# Editing a nanobody against ribonuclease P protein

The surface this nanobody covers combines a charged helix near the target's N-terminus, neighboring strands and a loop with exposed backbone. The target is the protein component of ribonuclease P from a Bacillota bacterium.

Target sequence: MKREFRILKHEEFREILSESPFEKSSCFVIHFRKNGNGKLRIGINVGKRNGGAVTRNKIKRQIRNIVSLHFDFAKPLDLIILVRPTYSPSLYRNAEEELKGLWTKIGERNFEKENEH

Starting nanobody: QVQLVESGGGVVQPGRSLRLSCAASGSTFSDLTMGWYRQAPGKQRELVASIGRSGSRKNYADSVKGRFTISRDNSKNTMYLQMNSLKPEDTAVYYCYARAVTEDEDGFYSVYDYWGQGTQVTVSS

Predicted structure:
Amino acid sequence: MKREFRILKHEEFREILSESPFEKSSCFVIHFRKNGNGKLRIGINVGKRNGGAVTRNKIKRQIRNIVSLHFDFAKPLDLIILVRPTYSPSLYRNAEEELKGLWTKIGERNFEKENEH
Amino acid sequence: QVQLVESGGGVVQPGRSLRLSCAASGSTFSDLTMGWYRQAPGKQRELVASIGRSGSRKNYADSVKGRFTISRDNSKNTMYLQMNSLKPEDTAVYYCYARAVTEDEDGFYSVYDYWGQGTQVTVSS
Repeated sequence: MKREFRILKHEEFREILSESPFEKSSCFVIHFRKNGNGKLRIGINVGKRNGGAVTRNKIKRQIRNIVSLHFDFAKPLDLIILVRPTYSPSLYRNAEEELKGLWTKIGERNFEKENEH
Repeated sequence: QVQLVESGGGVVQPGRSLRLSCAASGSTFSDLTMGWYRQAPGKQRELVASIGRSGSRKNYADSVKGRFTISRDNSKNTMYLQMNSLKPEDTAVYYCYARAVTEDEDGFYSVYDYWGQGTQVTVSS
């Protein structure tokens, strides 16, 4: 996932998390907002309850891979993905299905009207 | 961790005004996104108004636009809802709401929602 599609700044995470709606699943919470950038931007946050630094970095890589495969990078959304304590790297296939489902719900909430004309 | 206390509710006639206050403690007030929700009997709790951390970003439910004004005074740790031209349909319990975003020493973000106990507003002749 290219750096231009990443949210890296602390202040942007805080801004999105403080004001934006969310969708949740067993392992993830995704806060989302429309943006004016014409592209998808993704921030990933993993807590110490998910494991040590090596494990948390592996989780981030797994989530970036799933997003790269299944999310539409042309959608003008900022997403913050919070990884819940229930996730571990062994759940990758479940994570793939959960993130795809959340992406569908978020798309319905933000772009459903575009399909009507 | 954050405590919210509403005040200013009461019984008023249609067309009159009330001002609700919400005092916050237990966190840095200027870091909170805040708002007012209401719940009428037999209905779901609904957003009335929200206000960003600095006070410049405000949102209102369509049913209250032009009648209600949300504000905050960060020096007094207090949020307000000025409610003008009250209608019987505004009768509800009004709840103060806050959202805090925290970051731990490892850079993990947590989002916490806090609720007051509510204050009754009754608009009746």

All structures, and all verdicts on whether an edit strengthens, weakens or maintains binding, come from computation rather than measurement. Residues are numbered sequentially along each chain, not by an antibody scheme. Each mutant is built on and compared with the reference, the best design so far; its edits carry forward only if it becomes the new reference.

## V101Q

In CDR3, V101 rests against target R14, L17 and S18, and its backbone hydrogen-bonds to R14. Glutamine is predicted to be strongly deleterious. No reliable binding pose emerges, perhaps because a longer, polar side chain fits poorly against the helix.

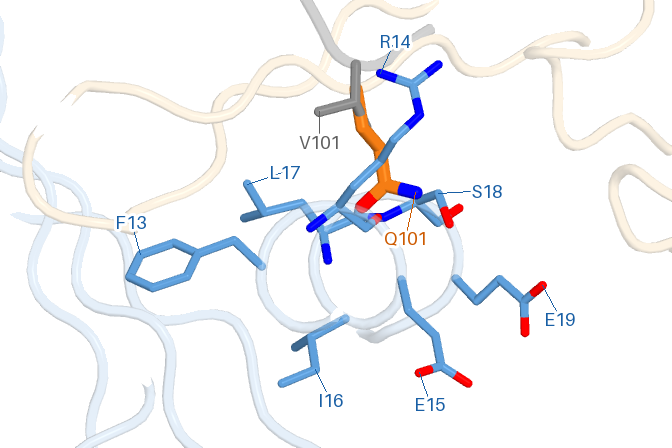
V101Q overlaid on the reference pose beside target R14, L17 and S18, with the old side chain gray, the new orange and target residues blue. Only one of the repeated predictions is pictured each time, with dashes for its possible hydrogen bonds; only those that persist from model to model count as bonds in the text.

## R99Y, V101D and D104T

Binder R99 hydrogen-bonds to the backbone of target L17 and S20, V101 lies against the helix, and D104 grazes target K48. Together the edits are computed to be unfavorable. The complex cannot be modelled confidently, and no single edit can be blamed.

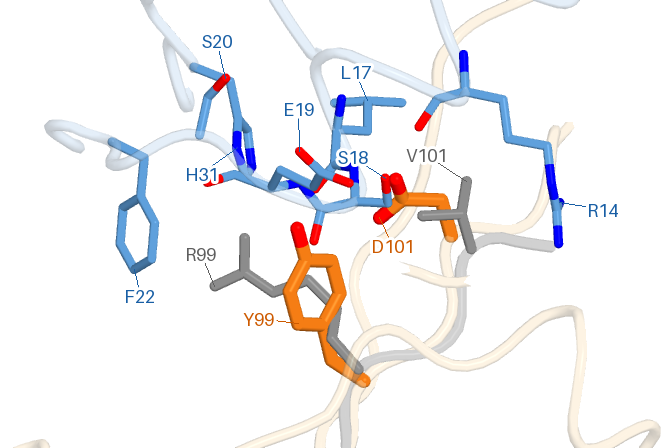
R99Y and V101D overlaid on the reference pose near target R14, L17 and S20.

## D106G

D106, in CDR3, only brushes target K48 and R56. Glycine is predicted to be strongly deleterious. The binder's placement becomes uncertain, which the loss of such faint contacts does not explain.

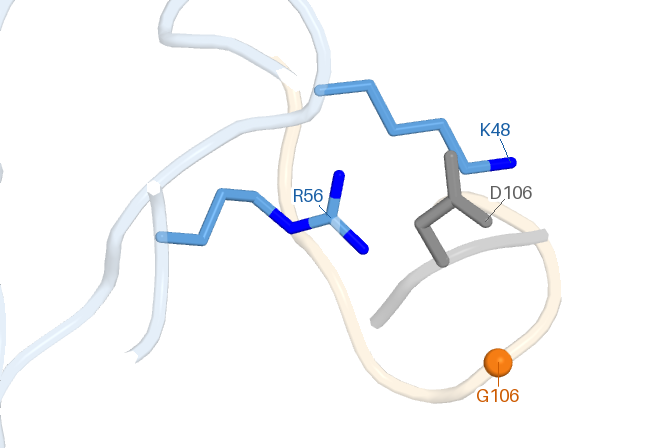
D106G beside target K48 and R56.

## T33S, R53Y and F108Y

T33 in CDR1 hydrogen-bonds to the backbone of target S18. R53 in CDR2 pairs with target E11 but sits near positively charged R14, while F108 covers target N45, V46 and G47. The combination is predicted to be beneficial and becomes the reference.

S33 keeps the hydrogen bond, both S33 and Y53 touch target S18, and Y108 hydrogen-bonds to target R56, although V101 loses its backbone bond. Relieved repulsion and the new hydroxyl at 108 may both contribute.

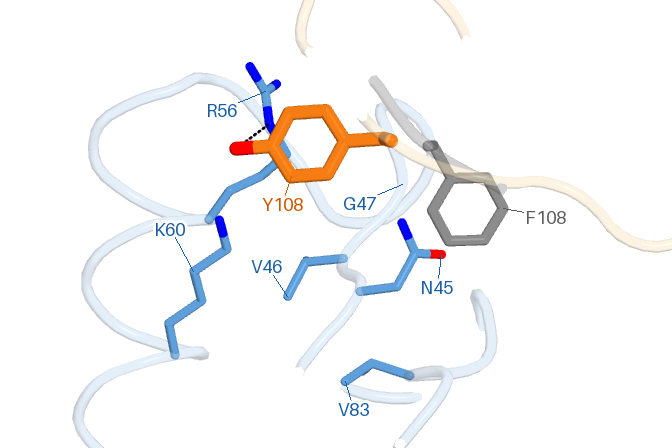
F108Y among target N45, V46, G47 and R56.

## D31L

D31 in CDR1 forms a salt bridge with target R14. Leucine is predicted to be neutral, so D31 stays. L31 finds no lasting partner, but V101 regains its backbone bond to target R14, possibly compensating.

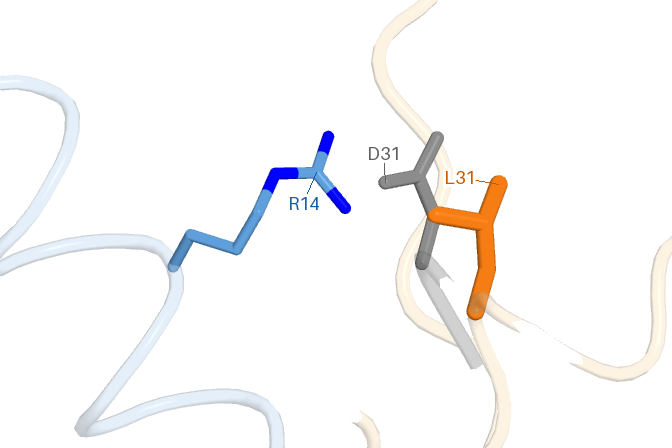
D31L beside target R14.

## S33Y

Binder S33 touches target S18 and hydrogen-bonds to its backbone. Tyrosine here is computed to be unfavorable. The ring contacts target S18 and E19, but the backbone bond disappears, a loss that a new bond from binder Y53 to target S18 apparently cannot offset.

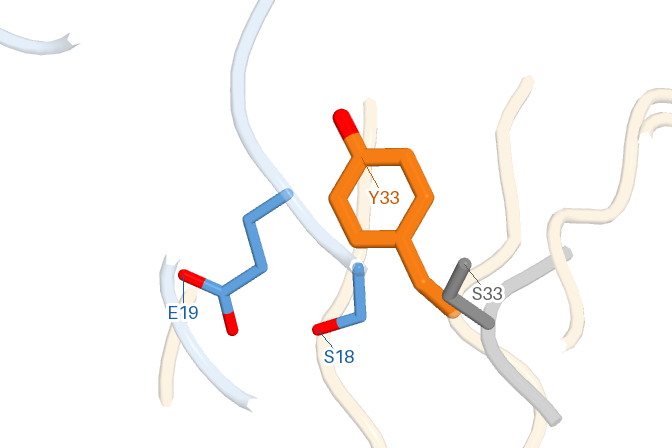
S33Y beside target S18 and E19.

## D106G

In the current reference, D106 lies against target K48 and forms a salt bridge with it. Glycine is predicted to be beneficial and is carried forward.

G106 bonds to target K48 backbone to backbone, while Y108 gains contact with target R49 and hydrogen bonds to N50. Glycine may let the loop settle differently. The same edit was strongly deleterious in the starting design, so its predicted effect depends on the surrounding sequence.

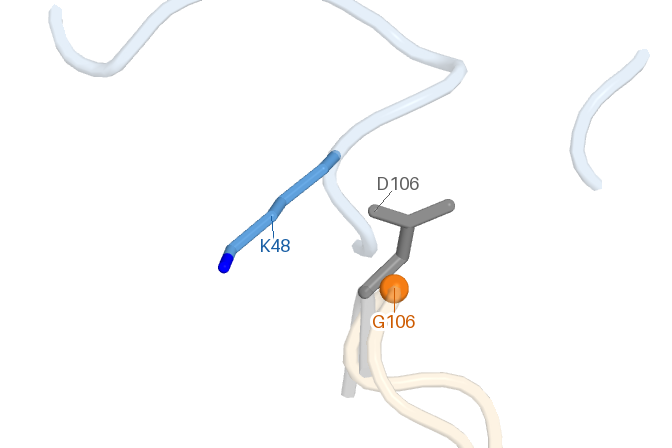
D106G near target K48, with the previous binder overlaid on the new pose.

## Y108D

Y108 hydrogen-bonds to target G47, R49 and N50 and also touches P85. Aspartate is computed to be highly unfavorable. It gains a salt bridge with target R56, but those hydrogen bonds vanish, as does G106's. The short side chain probably cannot replace tyrosine's reach and surface.

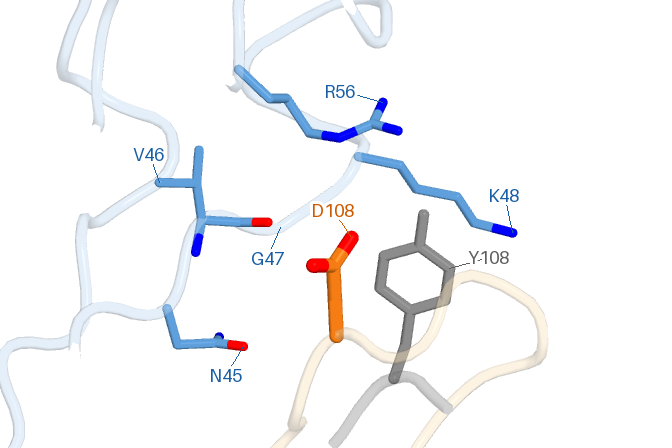
Y108D near target G47 and R56, with the previous binder overlaid on the new pose.

## E105P

Binder E105 scarcely reaches target K48. Proline is predicted to be neutral and is not kept. Its contact is equally faint, suggesting that this side chain contributes little.

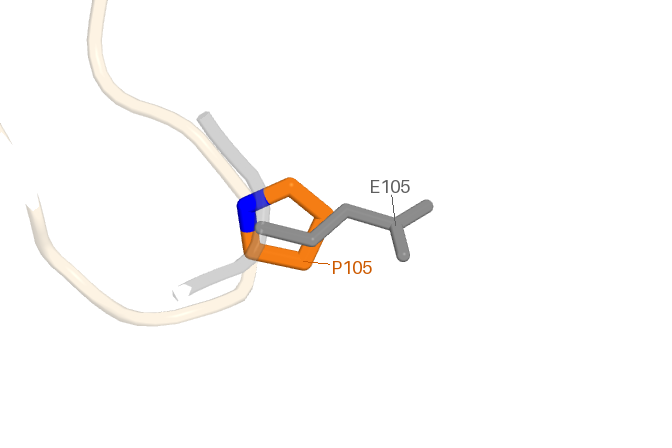
E105P, with no target residue close enough to draw.

## S33N

S33 still sits against target S18, bonded to its backbone. The change to asparagine is predicted to be deleterious. Both interactions survive, but binder Y53 loses its contact with S18, so the larger residue may disturb its neighbor.

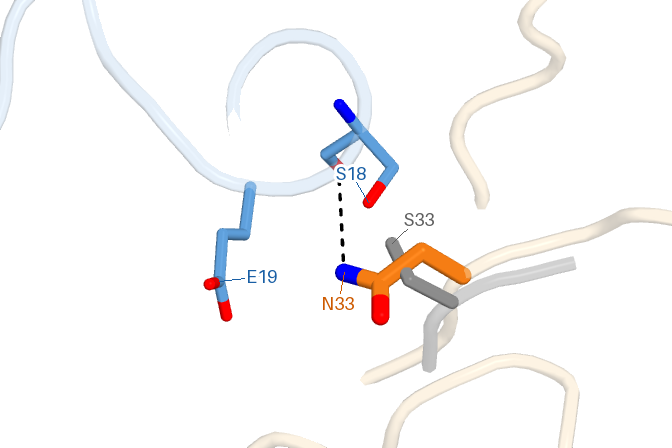
S33N beside target S18 and E19.

## S110H

S110 in CDR3 makes no persistent target contact. Histidine is computed to be favorable and joins the reference. It also lacks a partner, so the effect may be indirect: Y108 gains contact with target V83 while giving up R49 packing and its N50 bonds. These shifts do not clearly explain the gain.

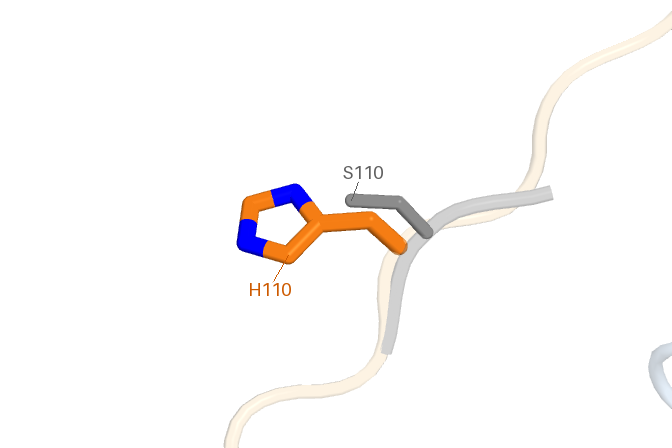
S110H, with no target residue within drawing range.

## K58I and E103Y

Binder K58 has no stable target contact, and E103 only skims target H10. The pair is predicted to be beneficial, giving a new reference. I58 stays off the target, Y103 packs against H10, and binder R57 gains packing with target E19. Ring contact with histidine is a plausible contributor, though neither edit is tested alone.

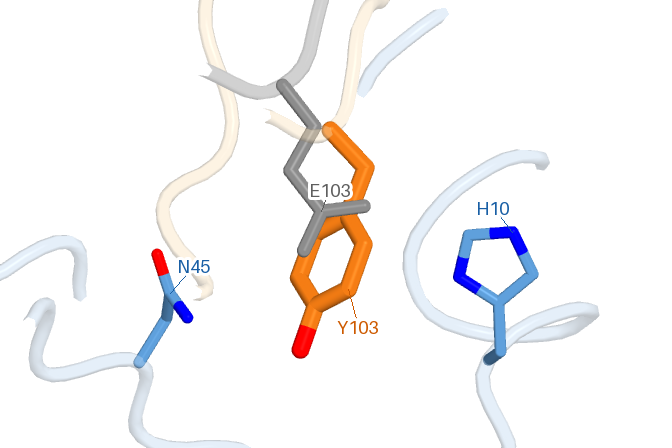
E103Y near target H10 and N45.

## G52S

G52 in CDR2 makes marginal contact with target E19. Serine is predicted to be neutral, and glycine remains. The contact stays marginal, and R57's lost packing against target E19 seems to cost little.

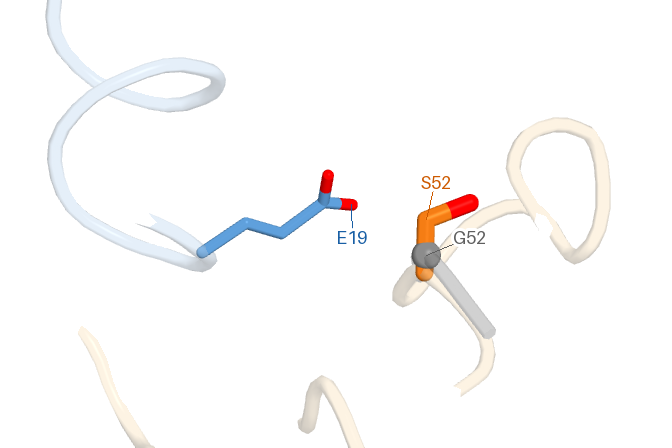
G52S beside target E19.

## Y103F and G107L

Y103 leans on target H10, and the backbone of G107 hydrogen-bonds to target N45. This mutant is computed to be highly unfavorable. F103 retains its contact, but binder positions 106 and 107 both lose their backbone bonds. Leucine may distort a turn that needs glycine, although the edits are not separated.

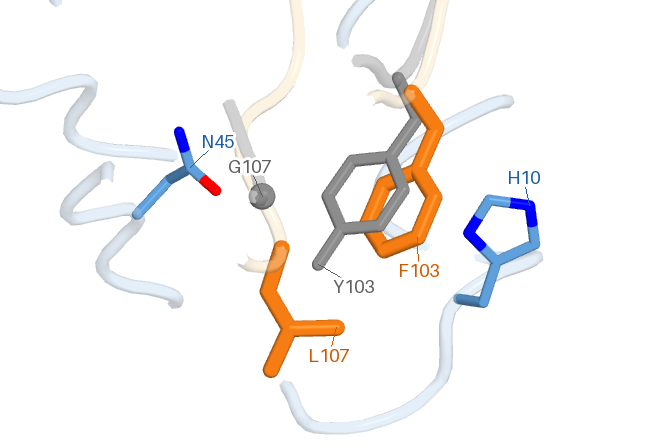
Y103F and G107L near target H10 and N45.

## T28V, S56D, A100L and G106Q

Binder T28, S56 and A100 have no regular target partners, while G106 bonds to the backbone of target K48. The set is predicted to be beneficial, and all four edits enter the reference.

Q106 preserves the bond, which therefore does not require glycine; the other three remain out of contact. V101 gains packing with target R14, and Y108 trades a backbone bond with target V83 for bonds with G47 and R49. CDR3 may be subtly reshaped, but no one edit can take the credit.

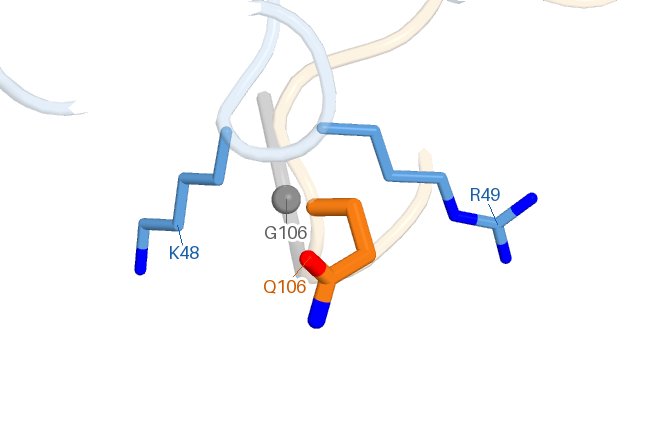
G106Q beside target K48 and R49.

## S33L, E105Y, Y108W and Y109M

S33 bonds to target S18, E105 grazes target K48, and Y108 bonds to target G47, R49 and N50. Y109 nestles among target H10, F13, L17, N45 and L82. Replacing all four is predicted to be strongly deleterious. No dependable pose is found, plausibly because three hydrogen-bonding hydroxyls disappear at once.

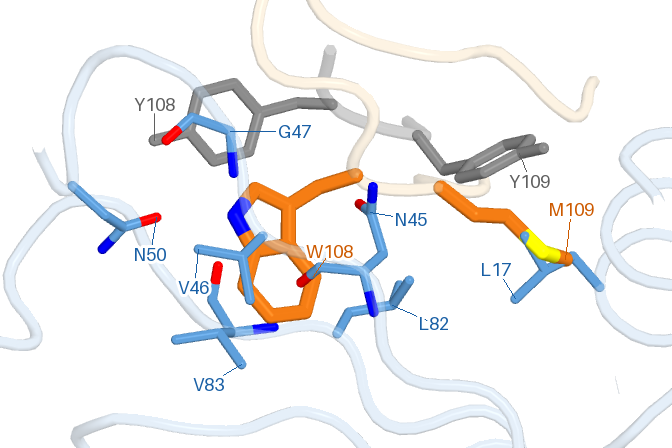
Y108W and Y109M overlaid on the reference pose near target L17, N45, N50 and L82.

## R99L

R99 touches target S18 and bonds to the backbone of L17 and S20. Leucine is computed to be highly unfavorable. The nanobody adopts a different pose, with L99 against target V29. Arginine probably anchors the binder by donating hydrogen bonds to carbonyls at the helix end, which leucine's side chain cannot do.

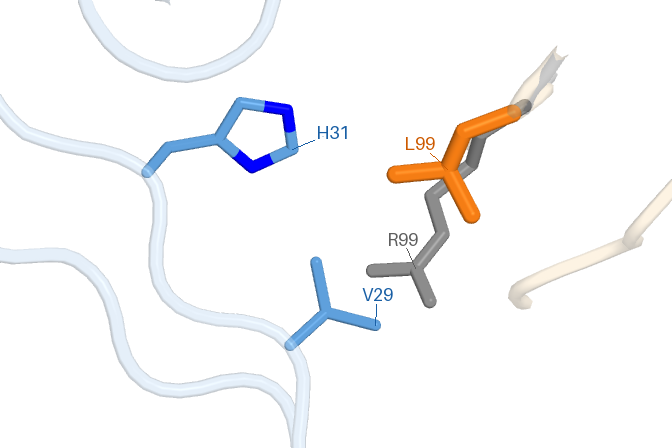
R99L near target V29 and H31, with the previous binder overlaid on the new pose.

## Y108V and D113N

Y108 holds its bonds to target G47, R49 and N50, while D113 just brushes target F22. These edits are predicted to be strongly deleterious. V108 touches target V46 and G47 without hydrogen bonding, N113 has no lasting contact, and Q106 loses its backbone bond. The resemblance to Y108D suggests that losing tyrosine is the main cost, though this is not isolated.

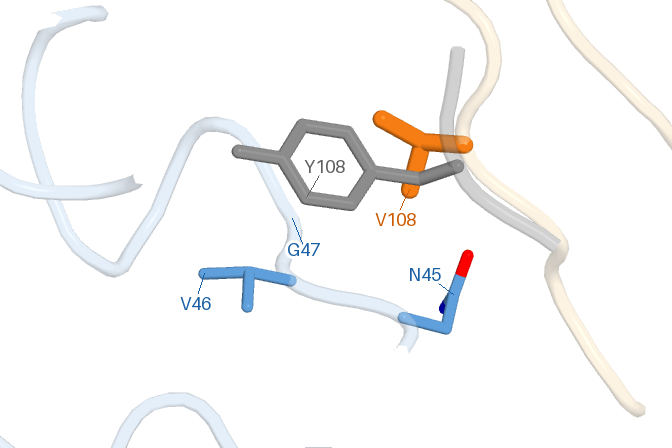
Y108V near target N45, V46 and G47, with the previous binder overlaid on the new pose.

## The resulting design

The best design carries T28V, T33S, R53Y, S56D, K58I, A100L, E103Y, D106Q, F108Y and S110H. It is computed to be far more favorable than the start, with a confidently modelled interface.

Final sequence: QVQLVESGGGVVQPGRSLRLSCAASGSVFSDLSMGWYRQAPGKQRELVASIGYSGDRINYADSVKGRFTISRDNSKNTMYLQMNSLKPEDTAVYYCYARLVTYDEQGYYHVYDYWGQGTQVTVSS

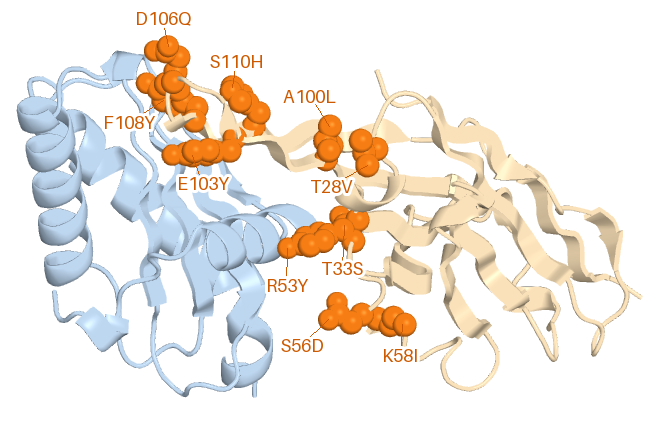
The final complex, with the target pale blue, the binder pale orange and side chains that differ from the start as orange spheres.

## What this target wants

Along the target helix, the predictions favor a binder with arginine at 99 to bond to the backbone, compact nonpolar valine at 101 and a small hydroxyl side chain at 33. Binder Y53, Y103 and Y109 add aromatic packing, and D31 and R57 supply salt bridges. Of these five, only D31 is edited alone, and it appears replaceable.

Across target residues 45 to 50, the predictions favor binder tyrosine at 108 for both packing and hydrogen bonding, supported by backbone bonds from 106 and G107.

They argue against polar replacements at binder position 101, larger residues at 33, short ones at 108, loss of R99 and probably bulk at 107. Positions without direct contacts, such as 110, can still matter, and an edit rejected in one sequence can be favored in another.